# Tuning a minibinder against ribosomal protein uL22

A phenylalanine at the end of a helix marked this site on the large ribosomal subunit protein uL22 from Chloroflexota. All structures and binding changes here were computed, not measured, and reflect how a structure prediction model rated each variant's interface.

Target: MAIAKRKNIGISDYKLRLVIEQIKGKMVNDAIPLLTFMTSPASKEILKILNSAIANAENNDLRTRDNLKITRITADRATWIRRYRPKARGRAGAFDRPTSHLTIEVEEAENS

Starting 67-residue minibinder: SYEERKEDLIELLKTALYVVKKSKNRKMKISFLKTNLRLAEEVAEGGDEEIQRYVEEIKEAYEEALQ

Backbone model:
């Protein structure tokens, strides 16, 4: 099992989840072409983090990517107010951009 | 909000149709279109005509890719 995480991605959890549904549970080698071809900011960010998880698996276990599967991929909303509670500043909250935390886990598939 | 989520879904559906036009990898097209069709149909059950138009386009592309 290998994991990669990225916090405070400037893409909403909803946009990330739309892409996540395309690739969750797929073999890494099947997911990479999909993400590469999709050209959206969400797909590019997910691909970057997926590549990190693959590198962790290769480094930690000296395994190849040929038998890696995406076993967990989640996007959580970083509903980050940054302590701008709007009691004293009426416009502070109006400037929030949705950001997300992305977690990707890869694992060797057993049915090879 | 619903309007923002609808705009995000439409962007994804437009991307799916773009993928069909650019890719020659039949397996990838089928996998991608199948997942996108499922997601779009769930939203289209709310009766949105714009989403329903995209559902029909994706369904046609999916059936063509299966041939």
């Amino acid at each position: 099992m290998a994991i990669a995480k990225r916090k405070n991605i400037g893409i909403s959890d909803y946009k990330l989840r739309l892409v996540i549904e395309q690739i969750k549970g797929k073999m890494v080698n099947d997911a990479i072409p999909l993400l590469t071809f999709m050209t959206s900011p969400a797909s590019k960010e997910i691909l970057k983090i997926l590549n990190s998880a693959i590198a962790n698996a290769e480094n930690n276990d000296l395994r190849t990517r040929d038998n890696l599967k995406i076993t967990r991929i989640t996007a959580d909303r970083a509903t980050w107010i940054r302590r701008y509670r709007p009691k004293a500043r009426g416009r502070a909250g109006a400037f929030d951009r949705p950001t997300s935390h992305l977690t990707i886990e890869v694992e060797e598939a057993e049915n090879s | 909000s619903y309007e923002e989520r609808k705009e995000d879904l439409i962007e994804l559906l437009k991307t799916a149709l773009y993928v069909v036009k650019k890719s020659k990898n039949r397996k990838m097209k089928i996998s991608f279109l199948k997942t996108n069709l499922r997601l779009a149909e769930e939203v289209a059950e709310g009766g949105d005509e714009e989403i329903q138009r995209y559902v029909e386009e994706i369904k046609e592309a999916y059936e063509e890719a299966l041939q």

## 1. Y18R

Binder Tyr18, on helix 1, had no stable contact with the target. If tested, Y18R was expected to come out ahead of the starting design, and it became the current lead. Arginine found no stable partner either, so the contacts did not explain the gain.

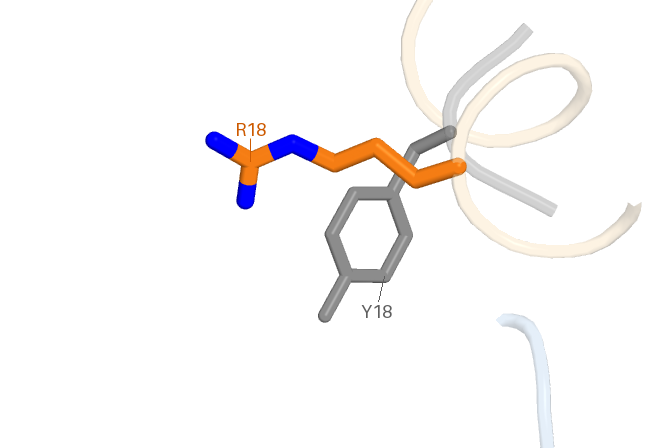
Y18R, with the old side chain gray and the new one orange; target residues, blue in other close-ups, are too distant to appear. Throughout, dashed lines are the polar contacts of just the one model drawn; the discussion ignores those that don't recur across predictions.

## 2. L9F/N36L

In the current lead, Leu9 (helix 1) grazed target Leu18, and Asn36 (helix 2) grazed target Gln22. With L9F/N36L, predicted affinity worsened greatly. The candidate could not be placed reliably, and neither mutation could be blamed separately.

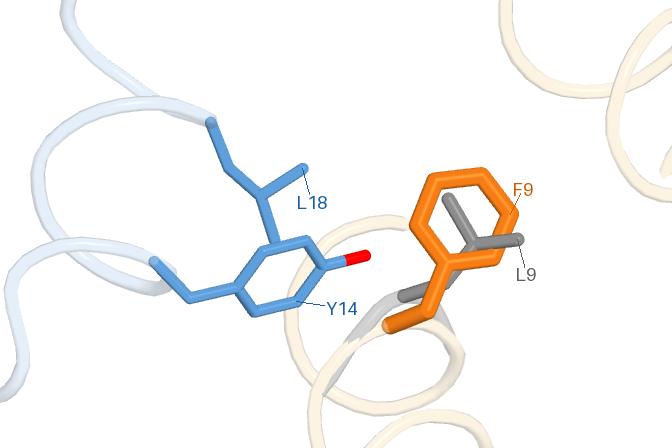
L9F, overlaid on the earlier pose, with target Tyr14 and Leu18.

## 3. N36Y

This candidate changed only binder Asn36, beside target Gln22. Against the current lead, N36Y likely lost on binding by a wide margin. Its placement was uncertain, but an aromatic ring may have been too large for a spot that held a small amide.

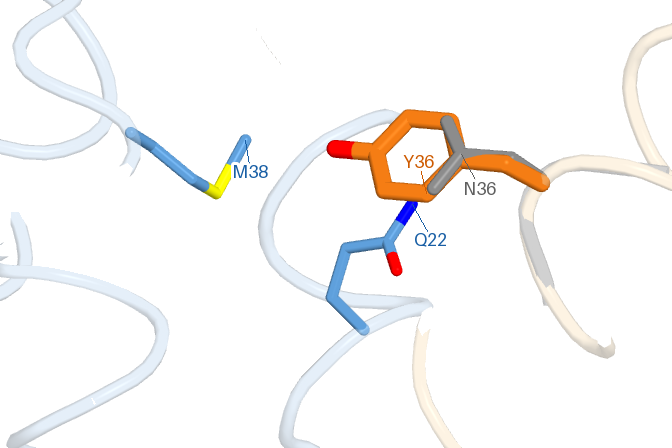
N36Y, overlaid on the earlier pose, with target Gln22 and Met38.

## 4. M28T

Binder Met28, on helix 2, lay against target Pro33, Leu34 and Phe37. In modelled binding, M28T fell far short of the current lead. No dependable arrangement emerged; short, polar threonine probably could not cover this hydrophobic patch.

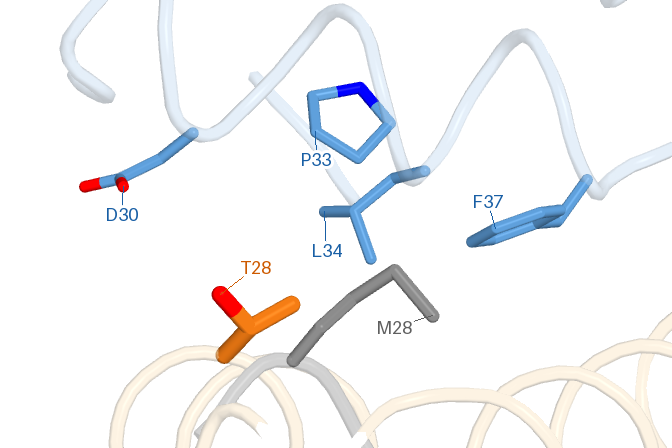
M28T with target Asp30, Pro33, Leu34 and Phe37.

## 5. L9F

Binder Leu9, which brushed target Leu18, was now mutated alone. The prediction for L9F was strongly unfavorable, with no settled binding geometry. Even a marginal contact position may lack room for a ring.

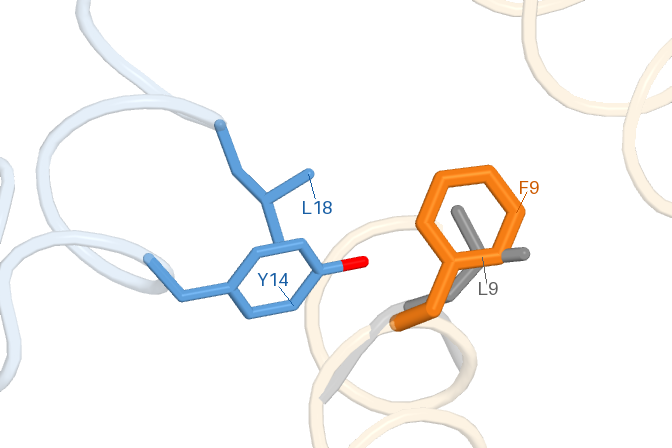
L9F, superposed on the earlier pose, with target Tyr14 and Leu18.

## 6. D8W

Binder Asp8, on helix 1, rested against target Tyr14 and Lys15, forming a salt bridge with the lysine. With D8W, the binder was predicted to bind less strongly than the current lead. The pose was unreliable, but lost charge pairing and added bulk were both plausible causes.

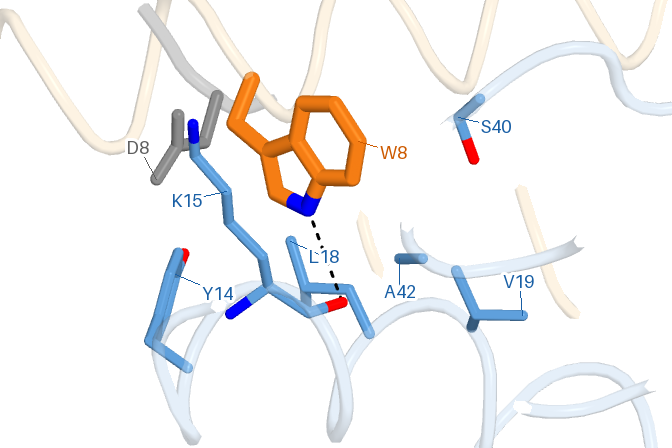
D8W with target residues including Tyr14, Lys15 and Leu18.

## 7. D8S/L12A

On helix 1, binder Asp8 met target Tyr14 and Lys15, while Leu12 met target Leu18. In a test, D8S/L12A was expected to finish far behind the current lead. No trustworthy complex emerged, perhaps because the smaller side chains gave up both a salt bridge and hydrophobic contact.

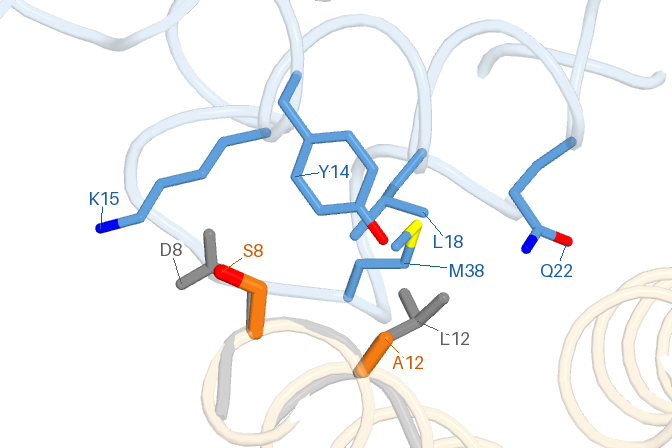
D8S/L12A, overlaid on the earlier pose, with target residues including Tyr14, Lys15 and Leu18.

## 8. T35A

Binder Thr35, on helix 2, sat against target Glu21 and Gln22. Computed affinity for T35A dropped far below that of the current lead. The binder's position became uncertain, and alanine was probably too small to preserve that packing.

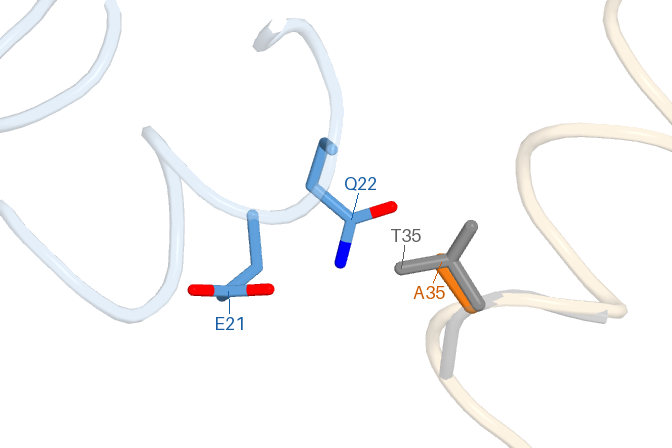
T35A, overlaid on the earlier pose, with target Glu21 and Gln22.

## 9. L12M

Binder Leu12 touched target Leu18. Against the current lead, L12M likely won on binding, and it was carried forward. Met12 kept that contact and also reached target Val19 and Met38, suggesting that a longer, flexible side chain fitted this hydrophobic surface better.

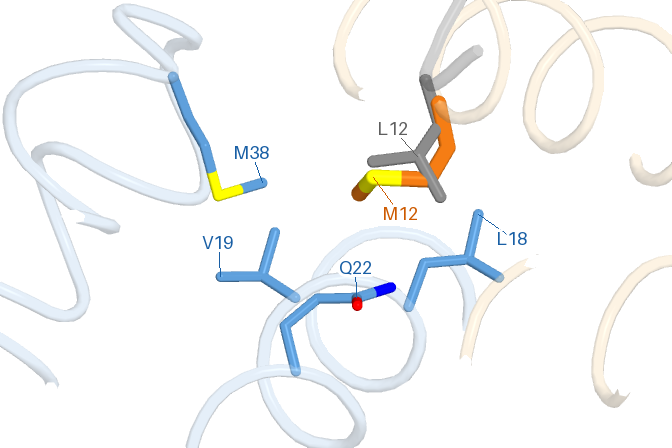
L12M with target Leu18, Val19, Gln22 and Met38.

## 10. T15E/F32L

Binder Thr15 (helix 1) touched target Met38, and Phe32 (helix 2) covered target Gln22, Leu34 and Met38. In predicted binding, T15E/F32L far outperformed the current lead and replaced it.

Glu15 stayed against Met38 and added hydrogen bonds to the backbone and side chain of target Thr39, while Leu32 retained Gln22 and Leu34. Elsewhere, binder Met12 gained contact with target Gln22, and binder Arg18 lost a hydrogen bond it had acquired to the Met38 backbone. The bonds to Thr39 may have anchored the target loop, but neither mutation was tried alone.

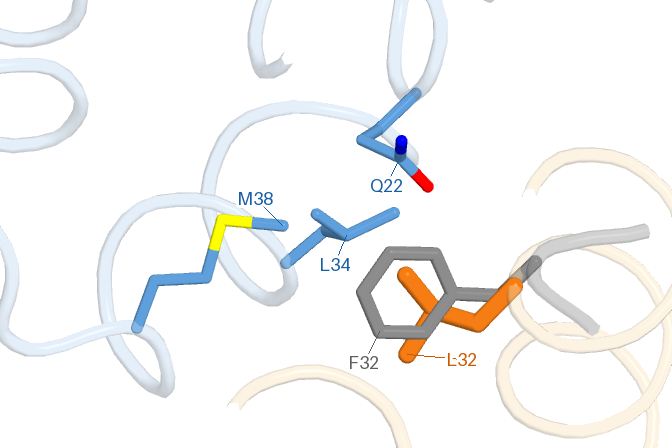
F32L with target Gln22, Leu34 and Met38.

## 11. M28K/R38Y

On helix 2, binder Met28 contacted target Leu34 and Phe37, and Arg38 formed a salt bridge with target Glu21. M28K/R38Y was computed to be highly unfavorable and could not be positioned with confidence. A charge on the hydrophobic patch, the lost salt bridge, or both could have been responsible.

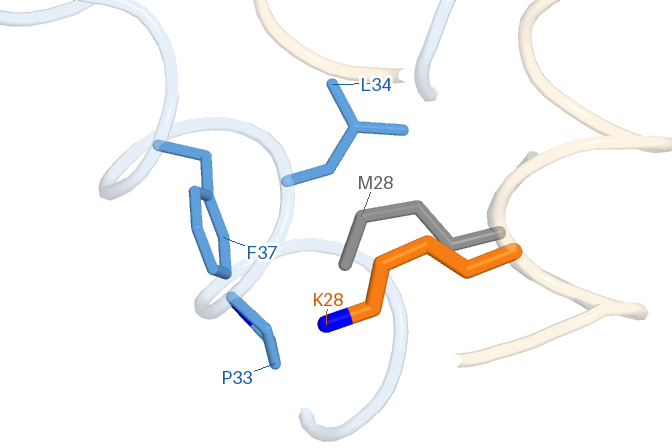
M28K, overlaid on the earlier pose, with target Pro33, Leu34 and Phe37.

## 12. R5E/L32W

Binder Arg5 (helix 1) leaned on target Tyr14, and Leu32 on target Gln22 and Leu34. With R5E/L32W, the binder was expected to bind much less strongly than the current lead. Its geometry was unresolved; charge reversal and tryptophan's bulk were both suspects.

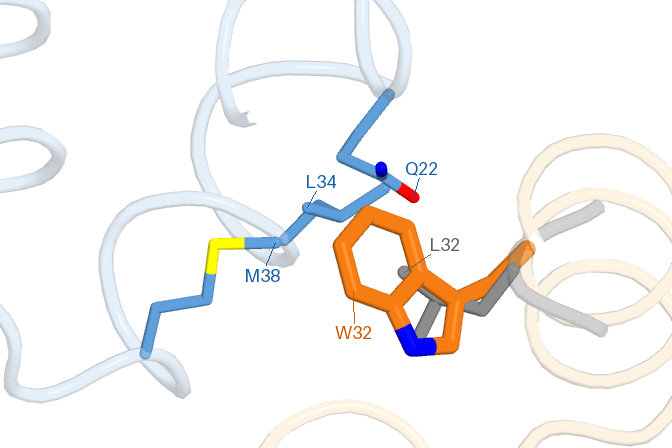
L32W, overlaid on the earlier pose, with target Gln22, Leu34 and Met38.

## 13. L9F/M28R

Binder Leu9 skimmed target Tyr14 and Leu18, while Met28 covered target Leu34 and Phe37. If tested, L9F/M28R was predicted to trail the current lead badly. No reliable pose emerged. Since L9F had already been damaging alone, this said little about arginine.

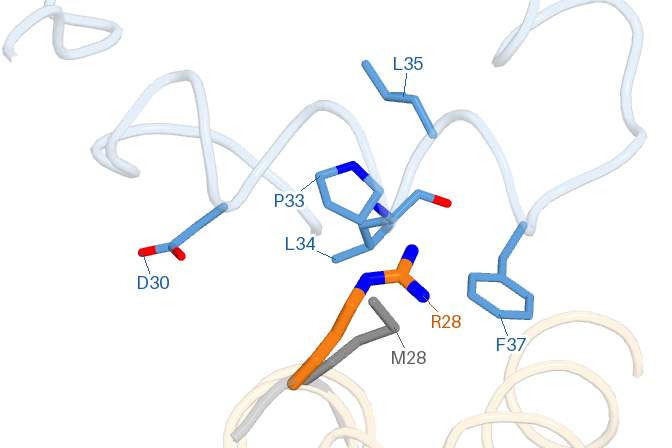
M28R, overlaid on the earlier pose, with target residues including Asp30, Leu34 and Phe37.

## 14. R5K

Binder Arg5 lay against target Tyr14. With R5K, predicted affinity was roughly maintained, and the current lead stayed. Lysine made the same contact, suggesting that either long, positive side chain could serve.

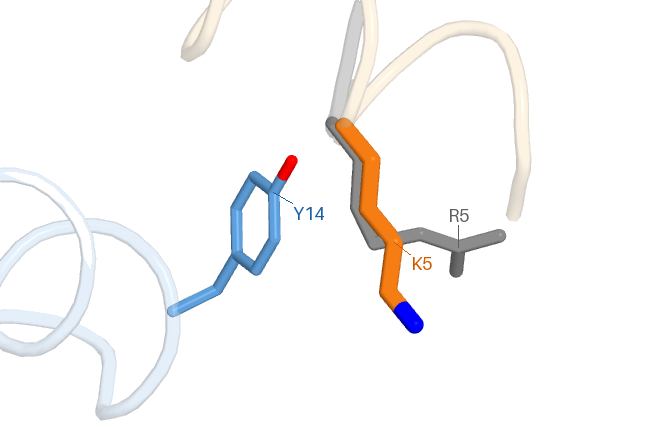
R5K with target Tyr14.

## 15. L9F

Binder Leu9, in light contact with target Tyr14 and Leu18, was mutated alone in the updated design. Against the current lead, L9F likely lost heavily on binding. Placement was again doubtful, so the intervening mutations had apparently made no room for a ring.

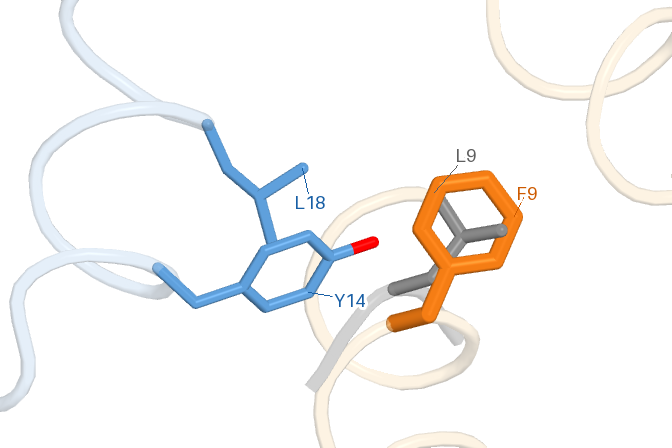
L9F, laid onto the earlier pose, with target Tyr14 and Leu18.

## 16. L39I

Binder Leu39, on helix 2, rested on target Glu21. The modelled binding of L39I roughly paralleled that of the current lead, which was retained. Isoleucine preserved the contact, so the branching seemed to matter little.

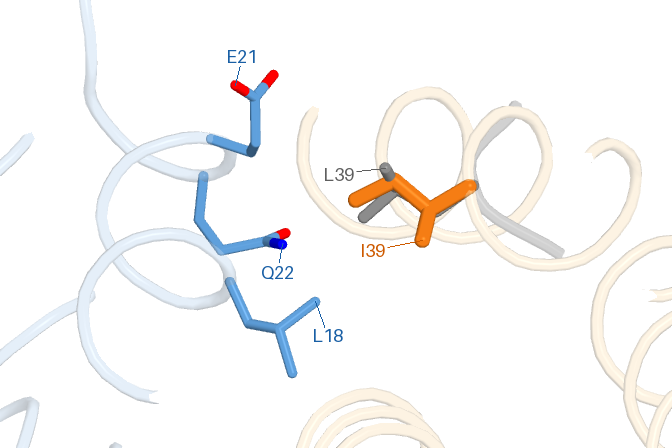
L39I with target Leu18, Glu21 and Gln22.

## 17. V19I/L39S

Binder Val19 (helix 1) touched target Phe37, and Leu39 touched target Glu21. The prediction for V19I/L39S was very unfavorable. Ile19 reached target Met38 as well as Phe37, but Ser39 held no lasting contact. Losing the packing that leucine and isoleucine both supplied at position 39 was the likelier cause.

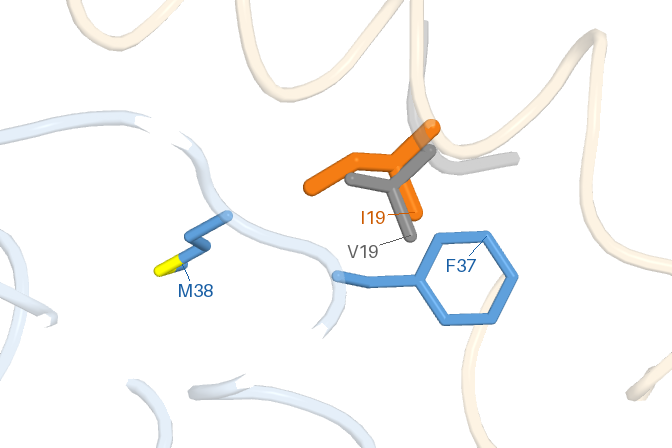
V19I with target Phe37 and Met38.

## 18. V19I/K22E

Binder Val19 contacted target Phe37, whereas Lys22, a turn further along helix 1, had no stable target partner. With V19I/K22E, the binder was predicted to bind more strongly than the current lead, and both mutations were kept.

Ile19 again reached Phe37 and Met38. Binder Glu22 and Ser23 also settled against Phe37, and binder Arg18 hydrogen-bonded to its backbone. Fuller enclosure of the phenylalanine may have explained the gain, though neither mutation was isolated.

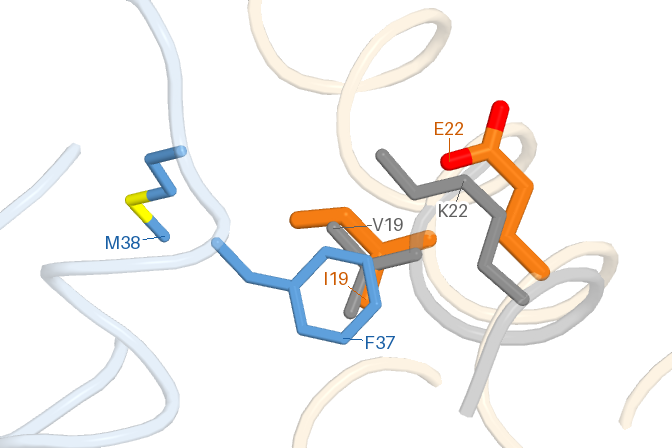
V19I/K22E with target Phe37 and Met38.

## What the predictions favored

The best design was candidate 18, carrying L12M/T15E/Y18R/V19I/K22E/F32L. It had a confidently modelled interface and far better predicted binding than the start.

Final sequence: SYEERKEDLIEMLKEALRIVKESKNRKMKISLLKTNLRLAEEVAEGGDEEIQRYVEEIKEAYEEALQ

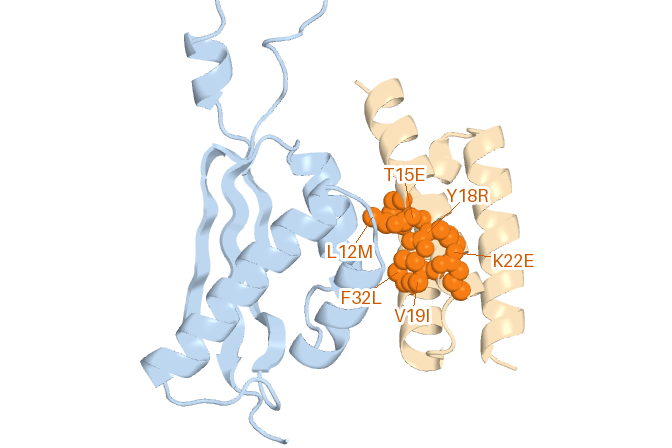
The final complex, with the target pale blue, the binder pale orange and side chains that differ from the start as orange spheres.

The predictions favored hydrophobic cover for target Leu18, Val19, Leu34, Phe37 and Met38, supplied by binder Met12, Ile19, Met28 and Leu32. Binder Glu22 and Ser23 lined the edge of Phe37. Further out, a long, positive side chain at binder position 5 suited target Tyr14, and leucine or isoleucine at 39 suited target Glu21.

Polar residues framed this core. Binder Asp8 sat beside target Lys15, though their salt bridge was absent from the final model. Binder Glu15 hydrogen-bonded to target Thr39, Ser31 to target Lys26, and Asn36 to target Gln22, with binder Thr35 packed alongside. Binder Lys27 and Arg38 formed salt bridges with target Asp30 and Glu21, respectively. Several of these contacts were never probed individually.

The predictions argued against the aromatic replacements tried at binder positions 8, 9 and 36, and against shortening Met28 or Thr35. Small residues at 12 or 39, positive charge at 28, glutamate at 5, tryptophan at 32 and tyrosine at 38 also appeared in poor candidates, but only in paired mutations, so those warnings were less certain.